# An antibody meets a virion structural protein

Our target is a virion structural protein, or possibly one domain of it: MANSFKLKTFDGSSTAANTDMTIYTCPASTEATIIGMSIANITTSQITVDVKVENNDGDNIFIIRDAPIPSGGTLIPVGGDQKLVLEASDLVKVQSDTANSADTALSVLEIS

We start from this antibody Fv: VH: QVQLQESGPGLVKPSETLSLTCTVSGGSINDYFWSWIRQPPGKGLEWIGYILDITHDYYNPSLKSRVTISVDTAKNQFSLNLNSVTAADTAVYYCARADHNPPPQGKSRRAMGVWGQGTPVTVSS VL: DIVMTQSPLSLPVTPGEPASMSCRSSQSLVRRSGKNALDWYLQKPGQSPQLLIYLASKLLSGVSDRFSGSGSGTNFTLKISRVEAEDVGVYYCMQRKDPPYTFGPGTKVDIK

Predicted complex (target, then binder):
């Protein structure tokens, strides 16, 4: 059993509007705890974003839906007291209504 | 109704690269798990790997150094490249899709609900 | 890798009678949700595989309710309540608990 802290990033500057960005796929033989998540608007206009968990049971659950992020702003969907626990093949995804608009950083503790 | 069709050469020489394409009709290539599976003659099924969201792939470790799966959104296709083939790679190759529906429309099944018809590939001199 | 086994490998059946087959895994397929990451496929002669049952017991829409799945952990069963001629083929179980995903060797069902 190994504990590993990971930073996962997704550069949103080349992603079409309304297209899923898969930020994290929980690796084989791994359980993961999402410690924190930030989404930054990298454009000059307001955007809206969705954050969801898609687990290997086939559940698709919004953590955040249609959340506005003003120009120069950042959204923190997971942080402080809220933790998300994932098993192998579970996904964390972000979608923005605006192309090339949102950068995501994800702090993860992986136990394998 | 979505349909998948494999295409590519039926005969490949040893040490060369096997290249197959799966054409998706009646549906979008976006937001699905796209998988390749193979079946050697008279044998069972072997999962090769998948691709999700164009950029997220996972390959069976037994093939990892030789295999690539990619997506061409303009052609509504995804493909398999398998390098340095041997006779052991002779099989029928299938493409498949796992449903992946975001809320609120429903839940994805994550199981492979749609399959192509399969394309036989022989590796021979 | 999780190893999957199936028994029997060959299952002669009589139309109108029930049939049953089993699948075993080398590791538990139970997810923390309590769901079992096991799917059943049928490959009819000359055809590609088709999904019948997902998550051990859930029947895919459009599949006859003559099929049922049960089991948990490492032991799983597929049952056909009344066999019909179109049920002939090879039945594969597949685990998707942990990549690489793996199939069992199959149970070949033939009319006696």
């Amino acid at each position: 059993m190994a504990n590993s802290f990971k930073l996962k990033t997704f550069d949103g500057s080349s992603t079409a509007a309304n297209t899923d960005m898969t930020i994290y796929t929980c690796p084989a033989s791994t359980e993961a705890t999402i410690i924190g998540m930030s989404i930054a608007n990298i454009t000059t206009s307001q955007i809206t974003v969705d954050v969801k968990v898609e687990n290997n049971d086939g559940d698709n659950i919004f953590i955040i839906r249609d959340a506005p992020i003003p120009s120069g702003g950042t959204l923190i969907p997971v942080g402080g007291d809220q933790k998300l626990v994932l098993e192998a093949s579970d996904l964390v995804k972000v979608q923005s209504d605006t192309a090339n608009s949102a950068d995501t950083a994800l702090s993860v503790l992986e136990i394998s | 109704q979505v349909q998948l069709q494999e295409s590519g050469p039926g005969l490949v020489k040893p040490s060369e690269t096997l290249s197959l394409t799966c054409t998706v009709s009646g549906g979008s290539i976006n937001d699905y798990f796209w998988s390749w599976i193979r079946q050697p003659p008279g044998k069972g099924l072997e999962w090769i790997g998948y691709i999700l969201d164009i950029t997220h792939d996972y390959y069976n470790p037994s093939l990892k150094s030789r295999v690539t799966i990619s997506v061409d959104t303009a052609k509504n296709q995804f493909s398999l490249n398998l390098n340095s083939v041997t006779a052991a790679d002779t099989a029928v190759y299938y493409c498949a899709r796992a449903d992946h529906n975001p809320p609120p429309q429903g839940k994805s099944r994550r199981a492979m609900g749609v399959w192509g018809q399969g394309t036989p590939v022989t590796v021979s001199s | 890798d999780i190893v999957m086994t199936q028994s029997p490998l060959s299952l002669p059946v009589t139309p109108g009678e029930p049939a049953s087959m089993s699948c075993r895994s080398s590791q538990s397929l139970v997810r923390r949700s309590g769901k079992n990451a096991l799917d059943w496929y049928l490959q009819k002669p000359g055809q590609s595989p088709q999904l019948l049952i997902y998550l051990a017991s859930k029947l895919l829409s459009g599949v006859s309710d003559r099929f049922s799945g049960s089991g948990s952990g490492t032991n799983f069963t597929l049952k056909i309540s009344r066999v019909e001629a179109e049920d002939v083929g090879v039945y594969y179980c597949m685990q998707r608990k942990d990549p690489p995903y793996t199939f069992g060797p199959g149970t070949k069902v033939d009319i006696k």

Numbering is sequential along each chain. The light chain gathers around the target's N56–D57 loop and E87, with light R31 forming salt bridges to target D57 and D90. Heavy F33 and L52 rest on target L91, while heavy R110 hydrogen-bonds around target N56.

All structures here are computed, and binding changes reflect how favorable each predicted interface looks, not measurements. We compare each variant with the baseline, the best design so far.

## 1. Heavy Y50->F, D53->G, G106->D and S108->Y

This variant is a poorer predicted binder. Glycine gives up heavy D53's hydrogen bond to target T22 and salt bridge to target K93. None of the new residues makes steady contact, so that loss is a plausible cause.

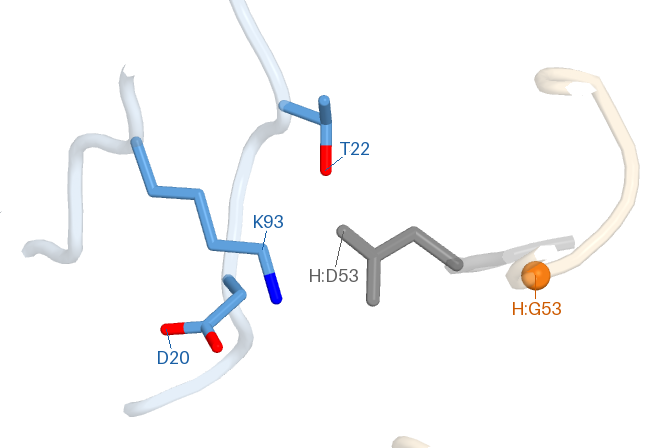
Heavy D53->G near target D20, T22 and K93, with the old side chain gray, the new orange and the target blue. These views use one predicted model apiece and draw its polar contacts as dashes; the text follows the consensus of the predictions, so the two can differ.

## 2. Heavy F33->Y and light S33->N

Predicted affinity is far lower. In the baseline, heavy F33 lies against target L91 and light S33 hydrogen-bonds to target D57. Either larger side chain might fit badly, but the variant cannot be placed reliably enough to tell.

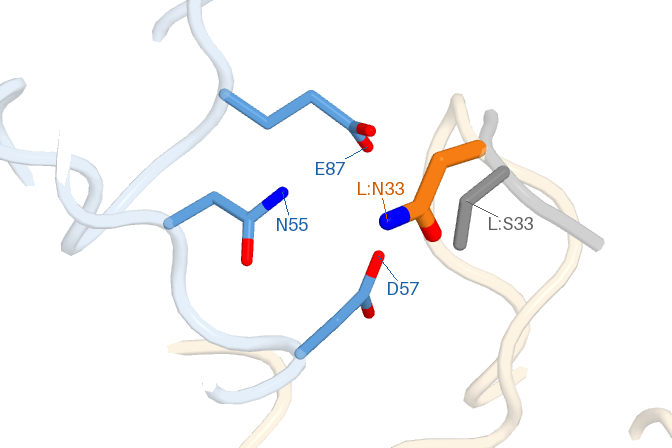
Light S33->N, overlaid on the earlier pose, near target N55, D57 and E87.

## 3. Heavy D53->I and light R32->K

Here predicted affinity falls. Lysine preserves the salt bridge to target E31 and the backbone hydrogen bond to target E87. Isoleucine cannot replace heavy D53's polar bonds, and heavy H56 slips from target T22 toward T25, so the heavy side looks the likelier problem.

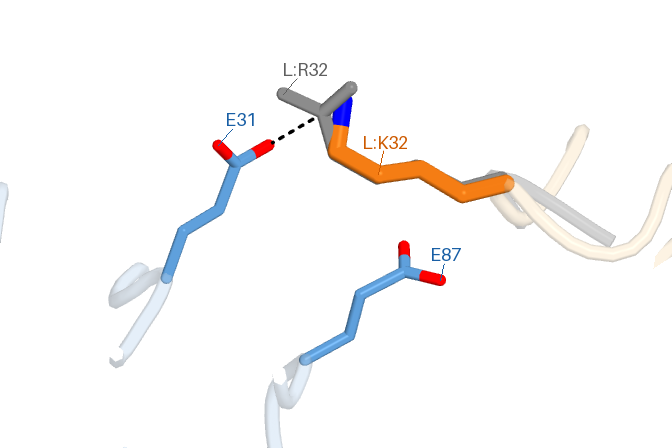
Light R32->K beside target E31 and E87.

## 4. Heavy L52->F and light R31->P

We get a much poorer predicted binder, with no dependable pose. Proline cannot supply light R31's salt bridges and may distort the loop. The effect of phenylalanine near target L91 cannot be separated out.

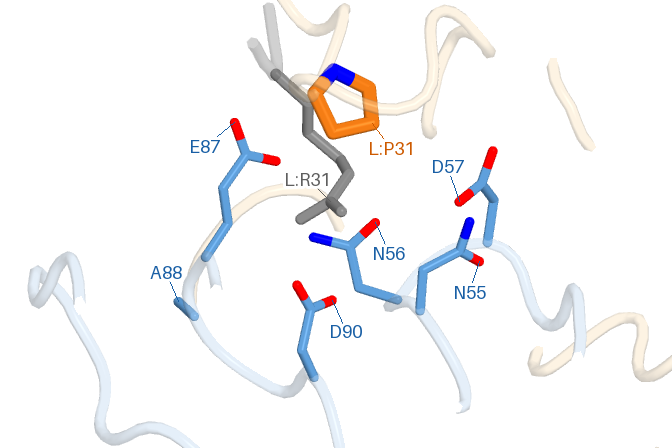
Light R31->P near target N56, D57, E87 and D90.

## 5. Heavy L52->K and light R32->N

The pair lowers predicted affinity. Lysine still touches target L91 but brings charge to a greasy contact. Asparagine keeps the backbone bond to target E87 and loses the salt bridge to target E31, with nothing in exchange. Either could matter.

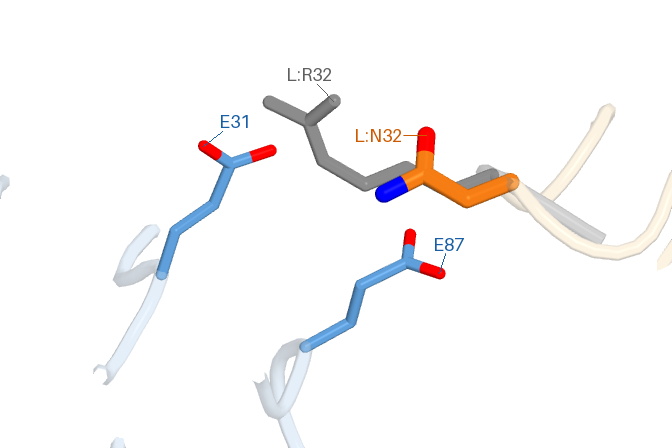
Light R32->N beside target E31 and E87.

## 6. Heavy S108->K and light S33->T

This variant is a better predicted binder, and both mutations enter the baseline. Where heavy S108 had no steady contact, lysine forms a salt bridge with target E54 and a backbone hydrogen bond with target G58, despite nearby target K52 and K93. Threonine keeps the hydrogen bond to target D57 and adds packing, probably through its methyl group. Both may contribute.

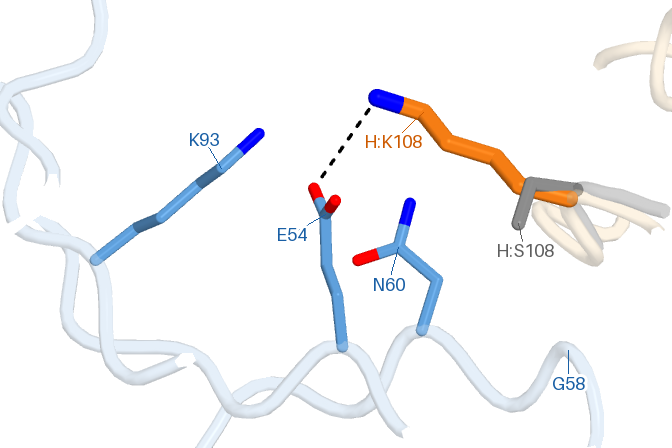
Heavy S108->K near target E54, G58, N60 and K93.

## 7. Heavy L52->Y and light R32->F

Predicted affinity rises, and we carry both forward. Tyrosine retains target L91 and reaches target K93, adding packing and a hydrogen bond. The salt bridge to that lysine passes from heavy D53 to heavy D31.

Phenylalanine gives up the salt bridge to target E31 but spreads onto target V85 and L86, keeping the backbone bond to E87. Broader packing may outweigh the lost charge pair.

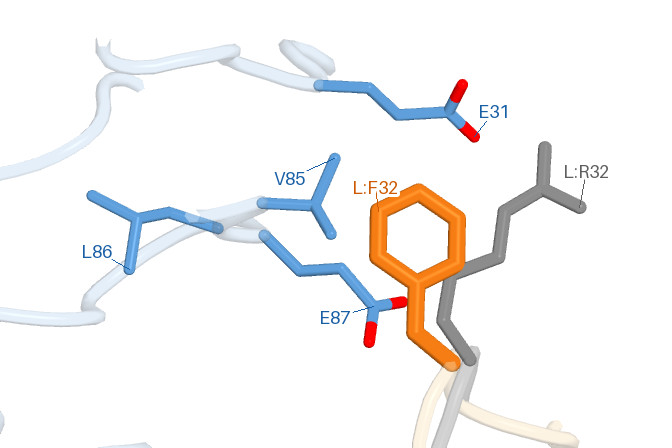
Light R32->F against target E31, V85, L86 and E87.

## 8. Light L55->F and P99->S

The result is a far poorer predicted binder. Phenylalanine still meets target D57, but serine only grazes target A28, where proline sat snugly. Heavy D31 and Y50 also lose their bonds to target K93 and S89. Removing proline's rigidity might shift the fit, though that is only an inference.

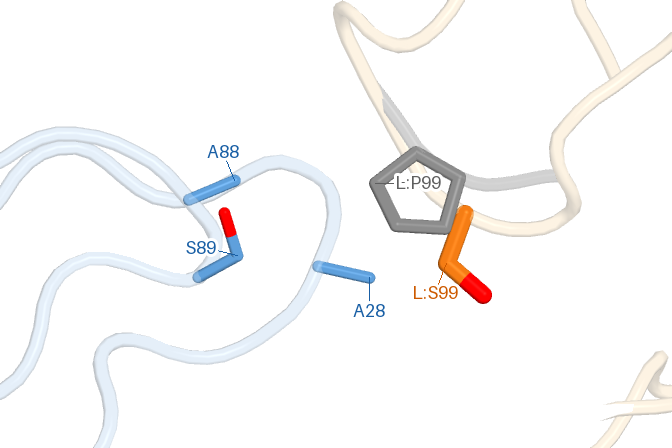
Light P99->S near target A28, A88 and S89.

## 9. Heavy D31->R and light D98->Q

Predicted affinity is lower. Arginine turns a repulsion with target D20 into a salt bridge, but surrenders the bridge to target K93. Glutamine loses light D98's hydrogen bonds to the side chain and backbone of target S29, which may suit the shorter aspartate.

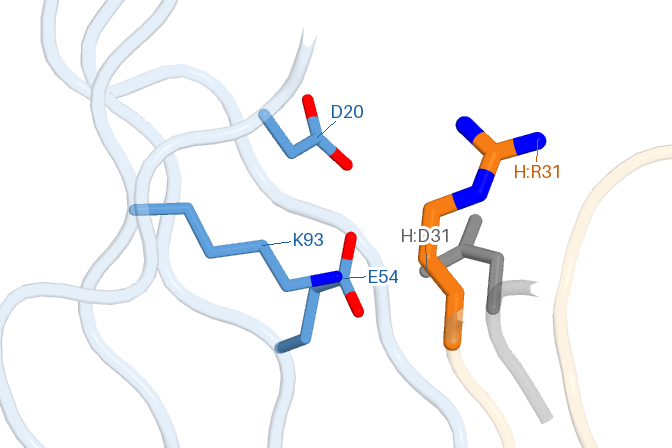
Heavy D31->R near target D20, E54 and K93.

## 10. Heavy H56->L with light F32->R, K35->G and P99->Y

Predicted affinity drops sharply, and no trustworthy pose emerges. The replaced residues touch target T22, the V85–E87 stretch, D57 and A28, respectively. With so much disturbed at once, we cannot single out a cause.

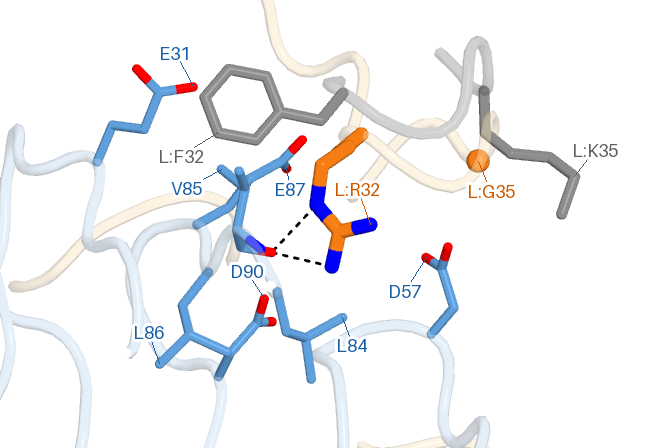
Light F32->R and K35->G near target E31, D57, V85, L86 and E87.

## 11. Light V30->Q, R31->N, F32->H and P99->M

This set makes a much poorer predicted binder. Asparagine hydrogen-bonds to target N56 and D57 but cannot reproduce arginine's salt bridges to target D57, E87 and D90. Histidine lets go of target V85 and L86. Glutamine finds no steady partner, and methionine's extra packing on target A88 and S89 apparently cannot compensate.

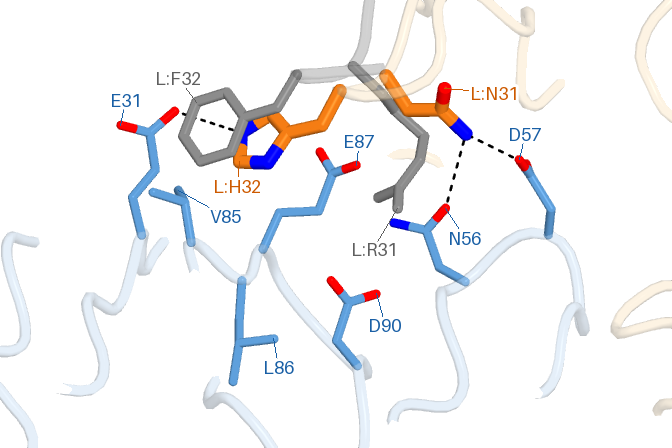
Light R31->N and F32->H near target E31, N56, D57, V85, E87 and D90.

## 12. Heavy D31->N, H56->Y, R109->V and M112->L

Predicted affinity is higher, and the whole set joins the baseline. Tyrosine leaves histidine's contact with target T22 to lie on target T25 and P27 and hydrogen-bond to the A28 backbone. Asparagine removes repulsion with target D20 and E54, at the cost of the K93 salt bridge. Valine and leucine make no steady target contact. Tyrosine offers an appealing explanation, but its contribution is not isolated.

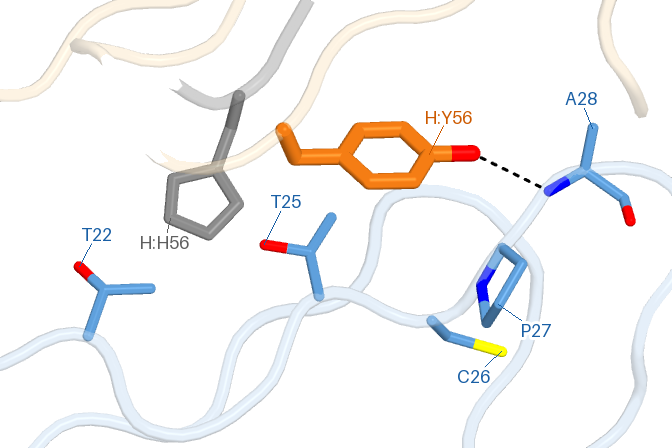
Heavy H56->Y near target T22, T25, P27 and A28.

## 13. Heavy Y58->V and light R31->H

We see a large fall in predicted affinity. Valine no longer reaches target A28, and heavy Y56 loses its hold on target P27 and A28. Histidine, shorter and mostly neutral, stays by the acidic cluster without arginine's salt bridges. New bridges from light K35 and K97 to target D59 and E87 seem insufficient.

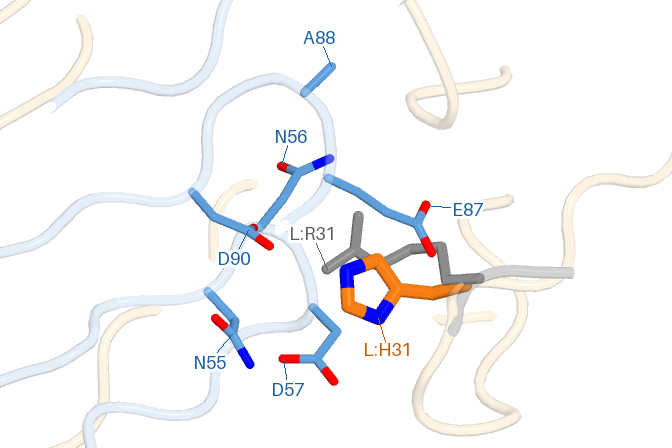
Light R31->H near target N55, D57, E87 and D90.

## 14. Light F32->R and R96->H

This is a poorer predicted binder. Arginine restores the salt bridge to target E31 but abandons target V85 and L86, consistent with the ring's packing being worth more. Histidine preserves the hydrogen bonding to target N56. Heavy Y56 also loses contact with target P27 and A28, complicating the explanation.

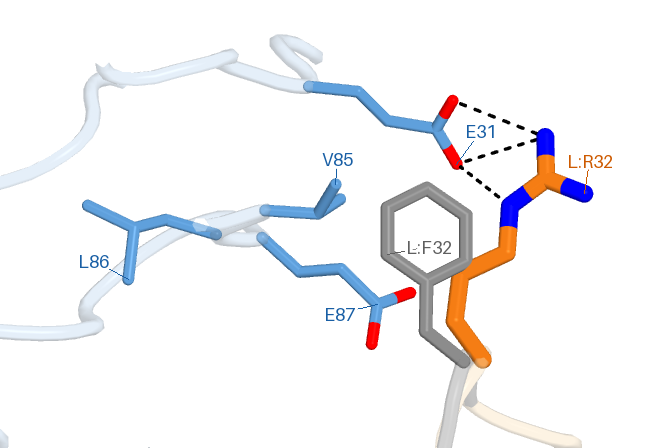
Light F32->R beside target E31, V85, L86 and E87.

## 15. Heavy Y56->F and R110->G

Predicted affinity goes down. Phenylalanine keeps the packing on target T25 and P27 but lacks the hydroxyl to bond with the A28 backbone. Glycine erases heavy R110's hydrogen bonds to target N56 and the backbone of target E54, N55 and S89. Both losses could contribute.

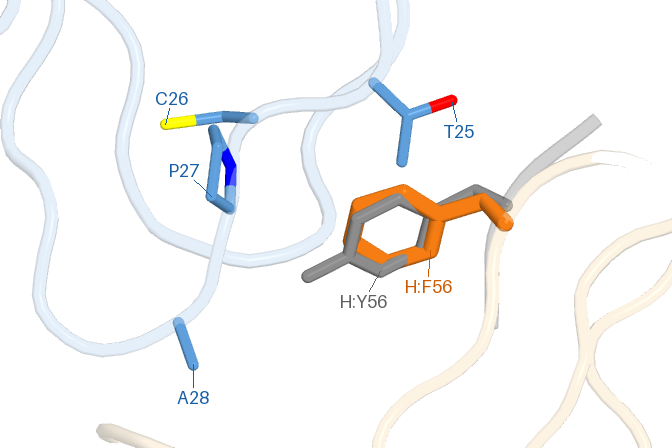
Heavy Y56->F against target T25, P27 and A28.

## What this target wants

The best design is variant 12, a far better predicted binder than the start, with a confidently modelled interface: VH: QVQLQESGPGLVKPSETLSLTCTVSGGSINNYFWSWIRQPPGKGLEWIGYIYDITYDYYNPSLKSRVTISVDTAKNQFSLNLNSVTAADTAVYYCARADHNPPPQGKKVRALGVWGQGTPVTVSS VL: DIVMTQSPLSLPVTPGEPASMSCRSSQSLVRFTGKNALDWYLQKPGQSPQLLIYLASKLLSGVSDRFSGSGSGTNFTLKISRVEAEDVGVYYCMQRKDPPYTFGPGTKVDIK

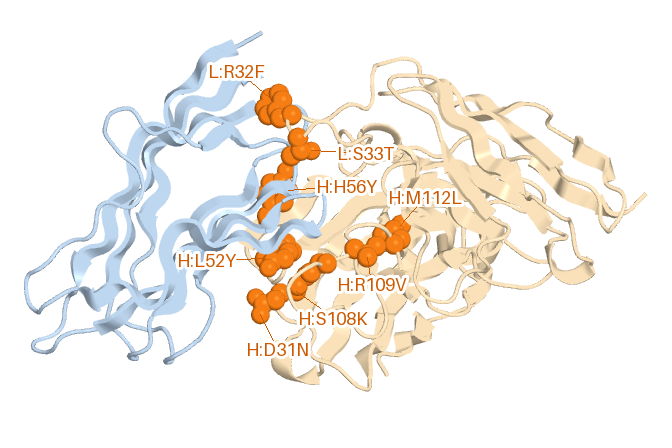
The final complex, with the target pale blue, the binder pale orange and side chains that differ from the start as orange spheres.

It carries heavy D31->N, L52->Y, H56->Y, S108->K, R109->V and M112->L, plus light R32->F and S33->T. Because mutations always come in groups, preferences at single positions remain inferences.

The predictions favor long, positive side chains at the polar center: light R31 for target D57, E87 and D90, and heavy R110 for the backbone around target N56. Heavy K107 pairs with target D59, while heavy K108 retains only its backbone bond to target G58. Short polar residues suit closer contacts, with light T33 at target D57 and light D98 at target S29.

Around that center, they favor aromatic rings: light F32 over target V85 and L86, heavy F33 and Y52 on target L91, and heavy Y56 and Y58 along target T25–A28. Tyrosine fits where its hydroxyl finds a partner, such as target K93 or the A28 backbone.

They argue against shortening light R31 or heavy R110, replacing light P99 beside target A28, or removing hydrogen bonds with nothing in return. Above all, a new salt bridge is no guarantee of higher predicted affinity when packing or other bonds are lost alongside it.